A tyrosine on a helix, with lysines and an arginine nearby, marks this site on a DUF5329 domain-containing protein from Paracoccus. The binder is a nanobody, numbered sequentially along its chain.

Target: MSAMKPAALALLVALAHPAQAEAPPPVVAQEIEALLDSIESSGCRFNRNGTWYAAEKVRPHLQTKLDYIAKRGKLTSTEQFIDLAASKSSVSGKPYLIQCGSDPEQASRAWLLQKLKALRS

Starting binder: QVQLVESGGGLVQAGGSLRLSCAASGYTYDEYMMGWFRQAPGKEREGVAAMFGDGSFPLYADSVKGRFTISRDKGKNTVYLQMDSLKPEDTATYYCAAKEFYDYSSKYKHWGQGTQVTVSS

Co-folded model of the target and the binder:
Amino acid sequence: MSAMKPAALALLVALAHPAQAEAPPPVVAQEIEALLDSIESSGCRFNRNGTWYAAEKVRPHLQTKLDYIAKRGKLTSTEQFIDLAASKSSVSGKPYLIQCGSDPEQASRAWLLQKLKALRS
Amino acid sequence: QVQLVESGGGLVQAGGSLRLSCAASGYTYDEYMMGWFRQAPGKEREGVAAMFGDGSFPLYADSVKGRFTISRDKGKNTVYLQMDSLKPEDTATYYCAAKEFYDYSSKYKHWGQGTQVTVSS
Repeated sequence: MSAMKPAALALLVALAHPAQAEAPPPVVAQEIEALLDSIESSGCRFNRNGTWYAAEKVRPHLQTKLDYIAKRGKLTSTEQFIDLAASKSSVSGKPYLIQCGSDPEQASRAWLLQKLKALRS
Repeated sequence: QVQLVESGGGLVQAGGSLRLSCAASGYTYDEYMMGWFRQAPGKEREGVAAMFGDGSFPLYADSVKGRFTISRDKGKNTVYLQMDSLKPEDTATYYCAAKEFYDYSSKYKHWGQGTQVTVSS
């Protein structure tokens, strides 16, 4: 009789369920961290919505987006993060751009996928 | 199932201000991105502002930066667009839109009916 009531309470306390929001797979988390490190150390500048930012400004911005997405358990691959956070503007639909040294501009998505391929090789 | 209803449009003189509201229902706010779009006669619809559903990461089109502010009511499912220093070129039908934040396509899936903003010179 009494054991049933404590078990029911324990079940309700077990409903303090952070389990609805799962952490990304460890390999995905490691790859994303490496990509963020590559951005920070790149010496490149990044265009978002027509404005150019230094790499040191971009890294914290992407970290905060990562935290938002990961907290909600929706992040299952590194490519998904690149597409959700680092590829194009949610307001204009325009691609984010990167420019390194004297090289031509290119899409940030392409640059990040190239780095990801290098990480996996 | 997601329903969006805009209000607050009207006629205003150049240099004036308006606040648009978007009453949202049928959604869990932190699962969505919210955006404001506009379409002037004879022009394509363009993004104006966007943010995550909890109000984080506001983004703006270059044409409205420093003049418009996207926000949400903490206690209600209402998204706002504060429009200051209005110009005749801001004349358009304004739409509220939503998409799941984890949908990396550029297309917003849920749309309001629109509210007219007319800025006289």

Every structure and binding outcome here is computed, not measured. Each design makes one binder substitution in the working design, the best so far, and is compared with it.

## Design 1: S56Y

Q: S56 in CDR2 grazes target Y68. Does S56Y make a better or a worse binder?

A: A worse one, by prediction. No reliable pose emerges; a ring may be too bulky here.

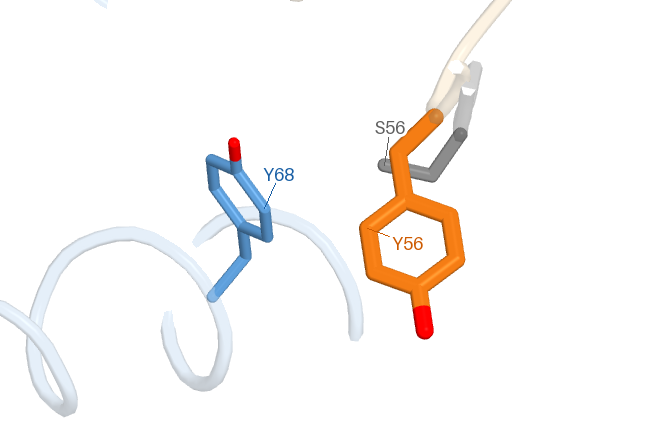
S56Y beside target Y68, with the old side chain gray, the new one orange and target residues blue. Throughout, dashed lines are the polar contacts of just the one model drawn; a bond that most other predictions lack is treated as absent in the text.

## Design 2: Y102L

Q: Y102 in CDR3 packs against target K74 and L84. Would you keep Y102L or drop it?

A: Drop it; predicted binding suffers. The pose is uncertain, but leucine may miss the ring's broad contact.

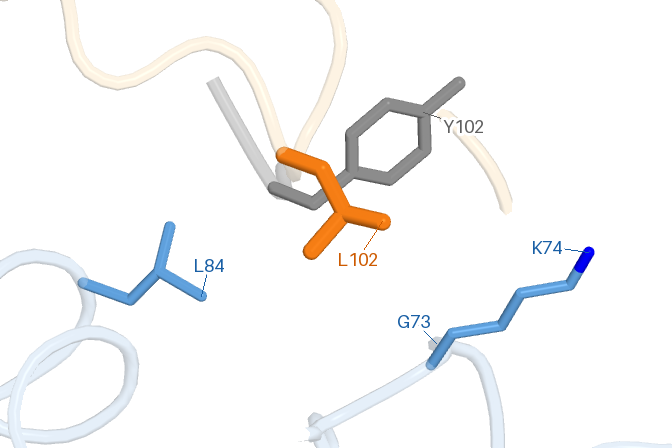
Y102L with target G73, K74 and L84.

## Design 3: Y102M

Q: Does Y102M, replacing that same ring against target K74 and L84, hold the target more firmly?

A: No, less firmly in the model, with no dependable pose. A flexible chain seems no substitute for tyrosine either.

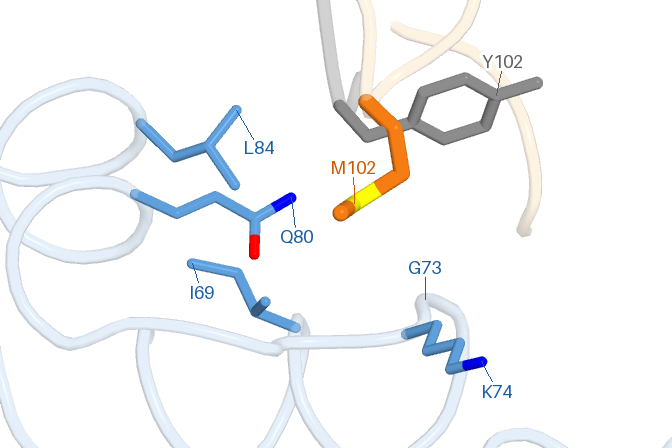
Y102M with target I69, K74 and L84.

## Design 4: Y102W

Q: Is Y102W, a larger ring where tyrosine meets target K74 and L84, an upgrade?

A: No, it is a predicted downgrade. Placement is again uncertain, but aromatic character alone appears insufficient.

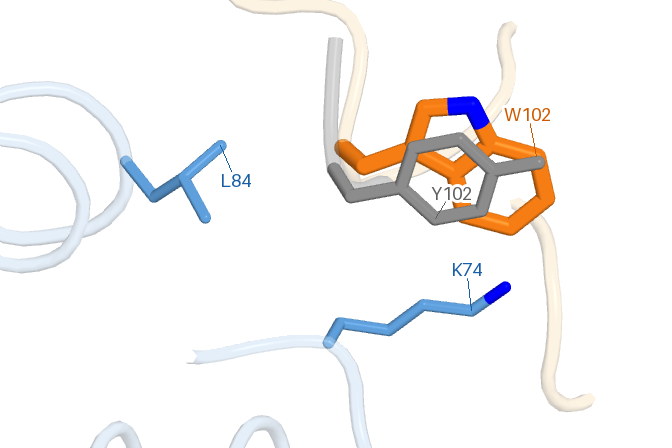
Y102W with target K74 and L84.

## Design 5: Y32R

Q: Y32 in CDR1 only brushes target Y68. Is binding preserved, improved or reduced after Y32R?

A: Sharply reduced, as computed, with no trustworthy pose. Added positive charge may suit this basic patch poorly, or the tyrosine may support its own loop.

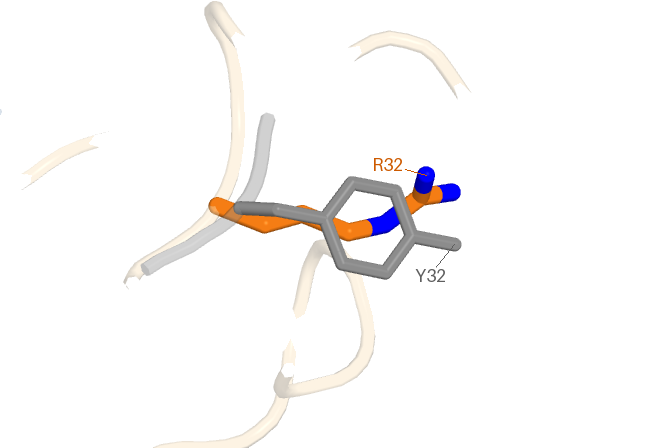
Y32R laid onto the earlier pose, with no target residue close enough to draw.

## Design 6: D54I

Q: D54 in CDR2 packs on target Y68 and forms a salt bridge with R72. Does D54I help or hurt?

A: It hurts predicted binding badly. The model settles on no pose, and isolecine's inability to pair with arginine is a plausible cause.

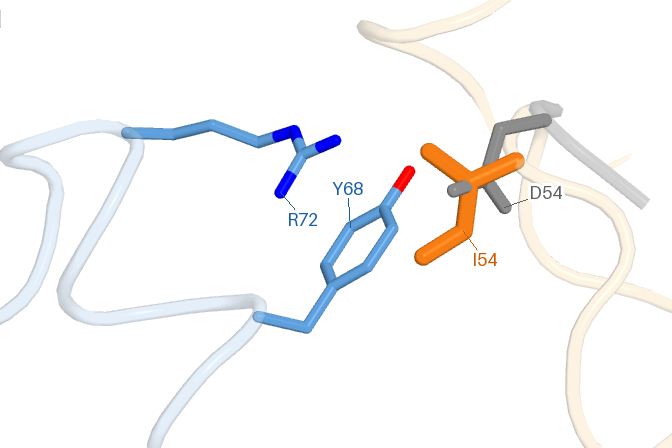
D54I laid onto the earlier pose, with target Y68 and R72.

## Design 7: F52Y

Q: F52 in CDR2 rests against target Y68. Would you keep F52Y?

A: Keep it; predicted binding improves, and it joins the working design. The ring still packs on Y68, so the contacts leave the gain unexplained, though a hydroxyl may suit the partly polar surroundings.

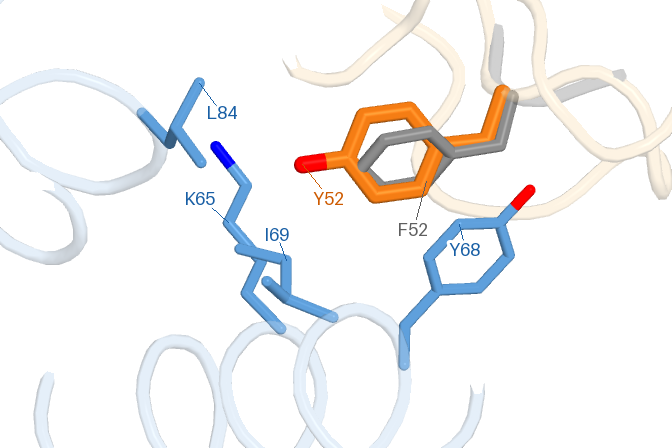
F52Y with target K65, Y68, I69 and L84.

## Design 8: Y104V

Q: Y104 in CDR3 packs on target D83 and L84. Does Y104V bind the target more firmly?

A: Yes, more firmly by prediction, and it is carried forward. Valine reaches both residues, suggesting that a compact side chain fits this helix more easily.

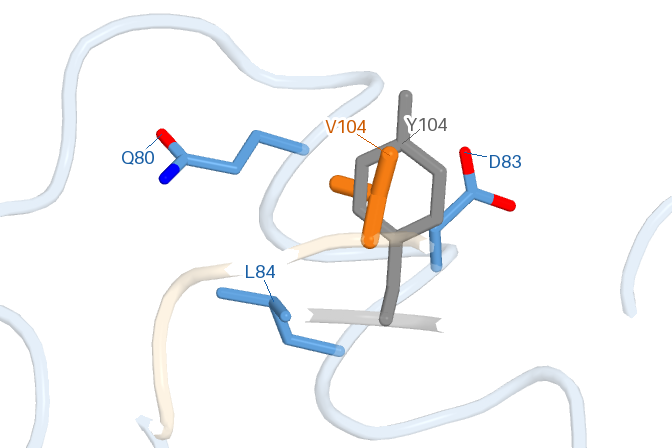
Y104V with target Q80, D83 and L84.

## Design 9: S56W

Q: Is S56W, at the serine that skims target Y68, an upgrade?

A: No, it is a steep predicted downgrade. Tryptophan merely grazes target T64. Like tyrosine here, it probably adds bulk with nowhere useful to go.

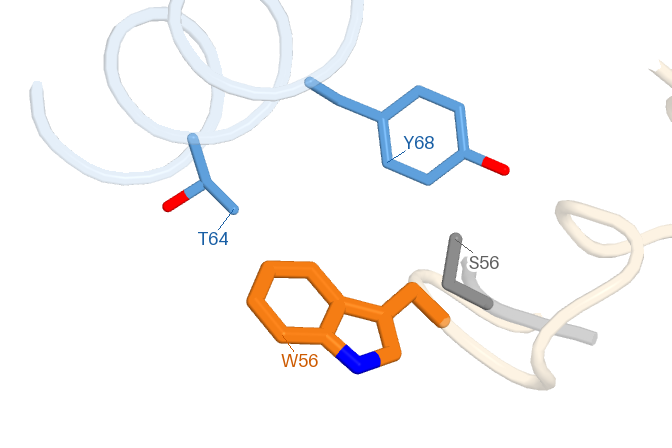
S56W with target T64 and Y68.

## Design 10: S106Q

Q: S106 in CDR3 scarcely reaches target K88. What happens to binding after S106Q?

A: It improves in the model, and Q106 stays in the working design. Glutamine packs on target L84 and K88, while binder K99 gains a hydrogen bond to target S90. Extra reach without added charge probably helps.

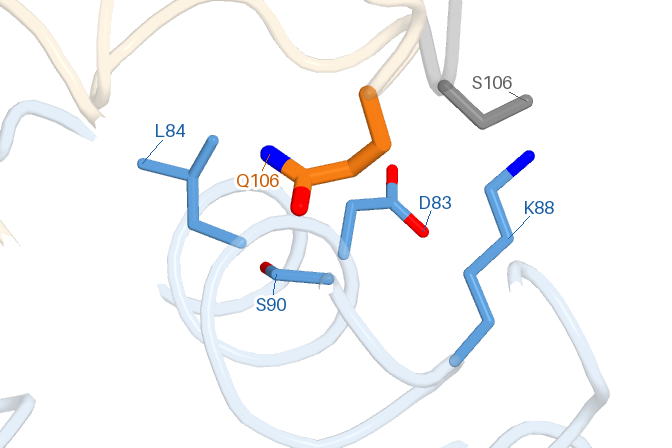
S106Q with target D83, L84, K88 and S90.

## Design 11: F101V

Q: F101 in CDR3 lies against target Y68, I69, R72 and K74. Does F101V make a better or a worse binder?

A: A better one, as predicted, and it is adopted. Valine keeps only Y68, but binder D30 and E31 gain salt bridges to target R72 and K74, and binder A50 packs on target V91. The new K99 bond goes, as does packing of binder V104 on target Q80 and Q106 on K88. Removing the ring may free the basic side chains to pair with CDR1.

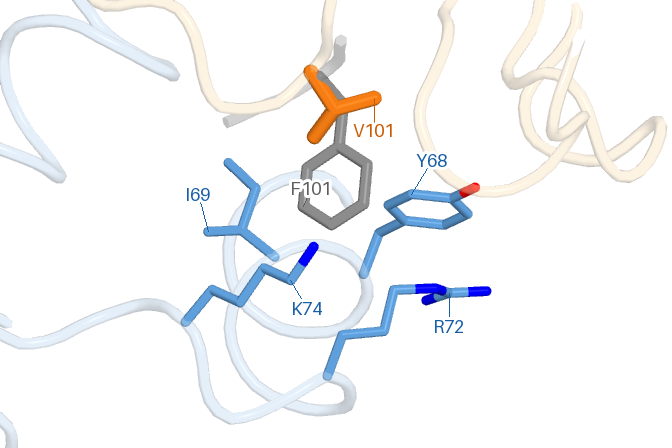
F101V with target Y68, I69, R72 and K74.

## Design 12: L59F

Q: L59 in CDR2 packs on target H61. Would you keep L59F or drop it?

A: Drop it; predicted binding suffers greatly. Phenylalanine touches target H61, K65 and S90, so lost contact is not the explanation. The ring may crowd these polar residues.

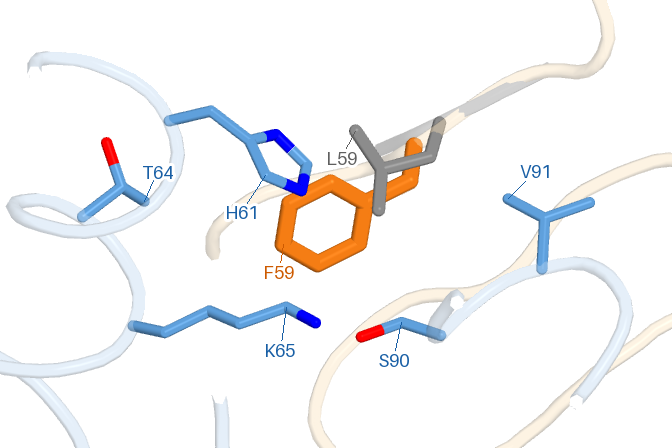
L59F with target H61, T64, K65, S90 and V91.

## Design 13: Q106R

Q: Q106 now packs on target L84. Does Q106R give a firmer hold?

A: No, the modelled hold is far weaker. Arginine packs on target L84 and K88 and hydrogen-bonds to S90 and the L84 backbone. Among other shifts, binder S105 loses its backbone bond to K88. Positive charge beside that lysine may outweigh the new bonds.

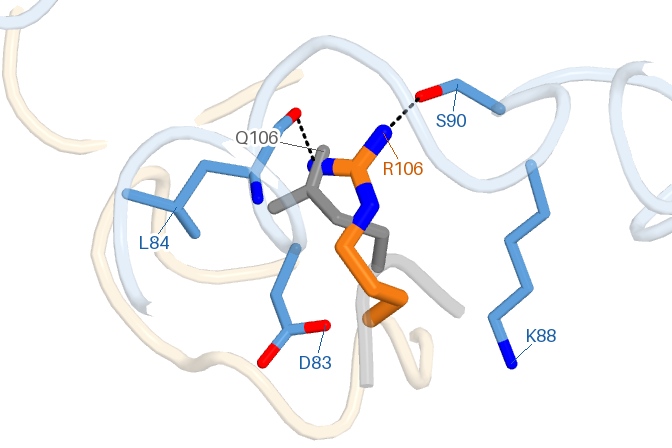
Q106R with target D83, L84, K88 and S90.

## Design 14: D103L

Q: D103 in CDR3 makes only glancing contact with target L84. Is D103L an upgrade?

A: No, it is a large computed downgrade. Leucine gets no better purchase on L84, while binder E31 loses its salt bridge to target K74 and binder D62 its hydrogen bond to target T51. The aspartate may shape the loop or complement the site's positive charge.

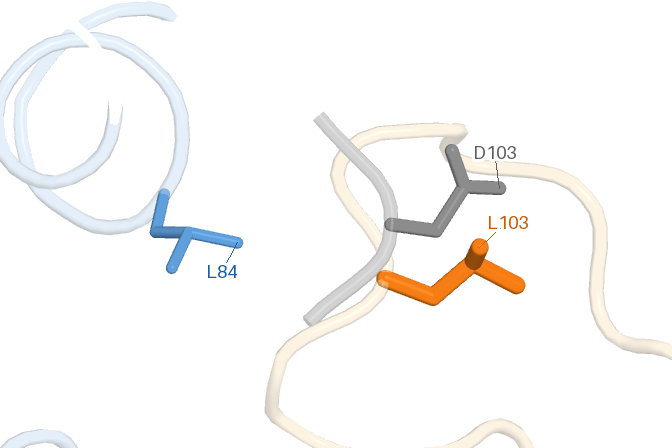
D103L with target L84.

## Design 15: F57Q

Q: F57 in CDR2 covers target H61, T64 and K65. Is binding preserved, improved or reduced after F57Q?

A: Reduced, by prediction. Glutamine packs on T64 and hydrogen-bonds to its backbone, but leaves H61 and K65. That bond apparently cannot replace a ring spread along the helix.

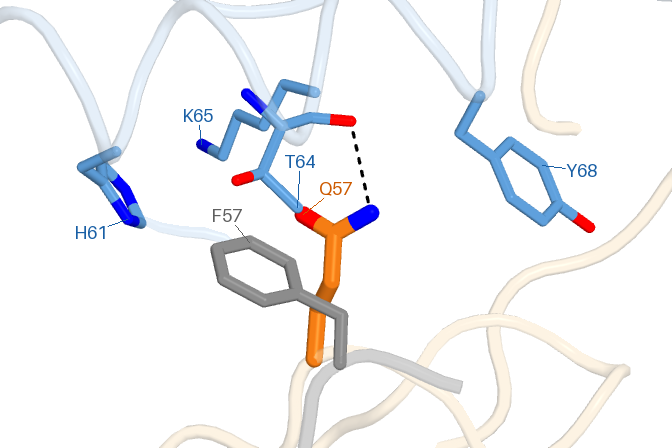
F57Q with target H61, T64, K65 and Y68.

## Design 16: Y102W

Q: Y102 now packs on target I69, R72 and K74 and hydrogen-bonds to the I69 backbone. In this setting, is Y102W better or worse?

A: Worse, the model predicts. Tryptophan keeps the bond and the packing on I69 and K74 but loses R72. As the earlier replacements also suggest, tyrosine's particular shape seems to fit best.

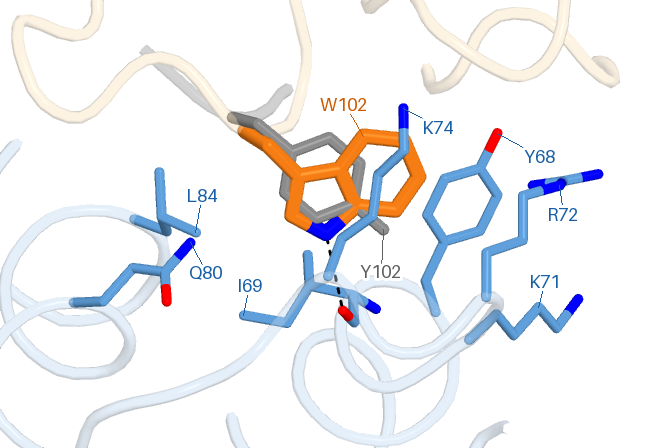
Y102W with target I69, R72 and K74.

## Design 17: S105D

Q: S105 in CDR3 makes a backbone hydrogen bond to target K88. Would you keep S105D?

A: Drop it; predicted binding falls steeply. The bond survives and binder L59 gains packing on target V91, so the contacts do not explain the loss. Aspartate forms no salt bridge to repay any cost of shedding water.

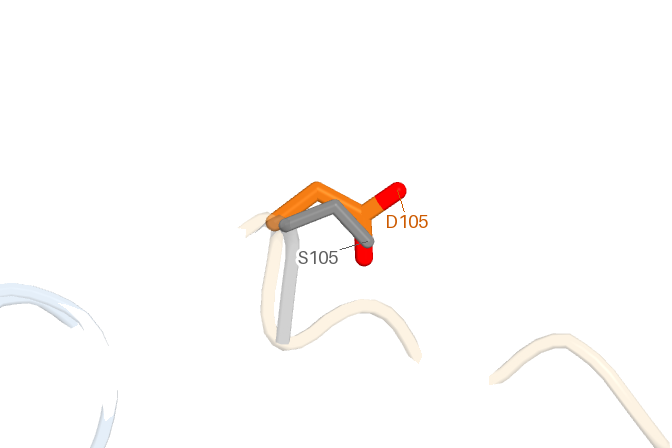
S105D, with no target residue close enough to draw.

## What the target favors

The best design overall is F52Y/F101V/Y104V/S106Q. It has a confidently modelled interface and is predicted to bind far better than the starting nanobody.

Final binder: QVQLVESGGGLVQAGGSLRLSCAASGYTYDEYMMGWFRQAPGKEREGVAAMYGDGSFPLYADSVKGRFTISRDKGKNTVYLQMDSLKPEDTATYYCAAKEVYDVSQKYKHWGQGTQVTVSS

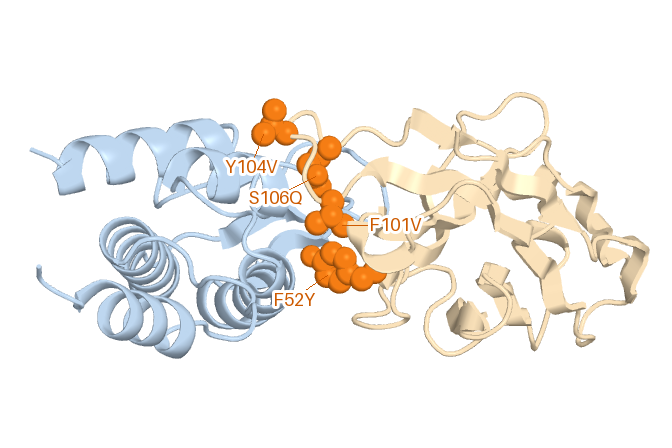
The final complex, target pale blue and binder pale orange, with substituted side chains as orange spheres.

The predictions favor aromatic binder residues along the target's H61 to R72 helix: Y52 against K65 and Y68, F57 across H61, T64 and K65, and Y102 against I69, R72 and nearby K74. Binder D30 and E31 pair with target R72 and K74, and aspartate is preferred over a hydrophobic replacement at binder positions 54 and 103.

In CDR3, they favor compact valines at 101 and 104, facing target Y68 and D83, and a neutral glutamine at 106 against target L84. Binder S105 and Y108 hydrogen-bond to the target loop at K88 and S90.

They disfavor rings at binder positions 56 and 59, arginine at 32 and 106, aspartate at 105, glutamine at 57, and every replacement tried for Y102. Touching more of this target does not by itself improve predicted binding; size and charge appear to matter more.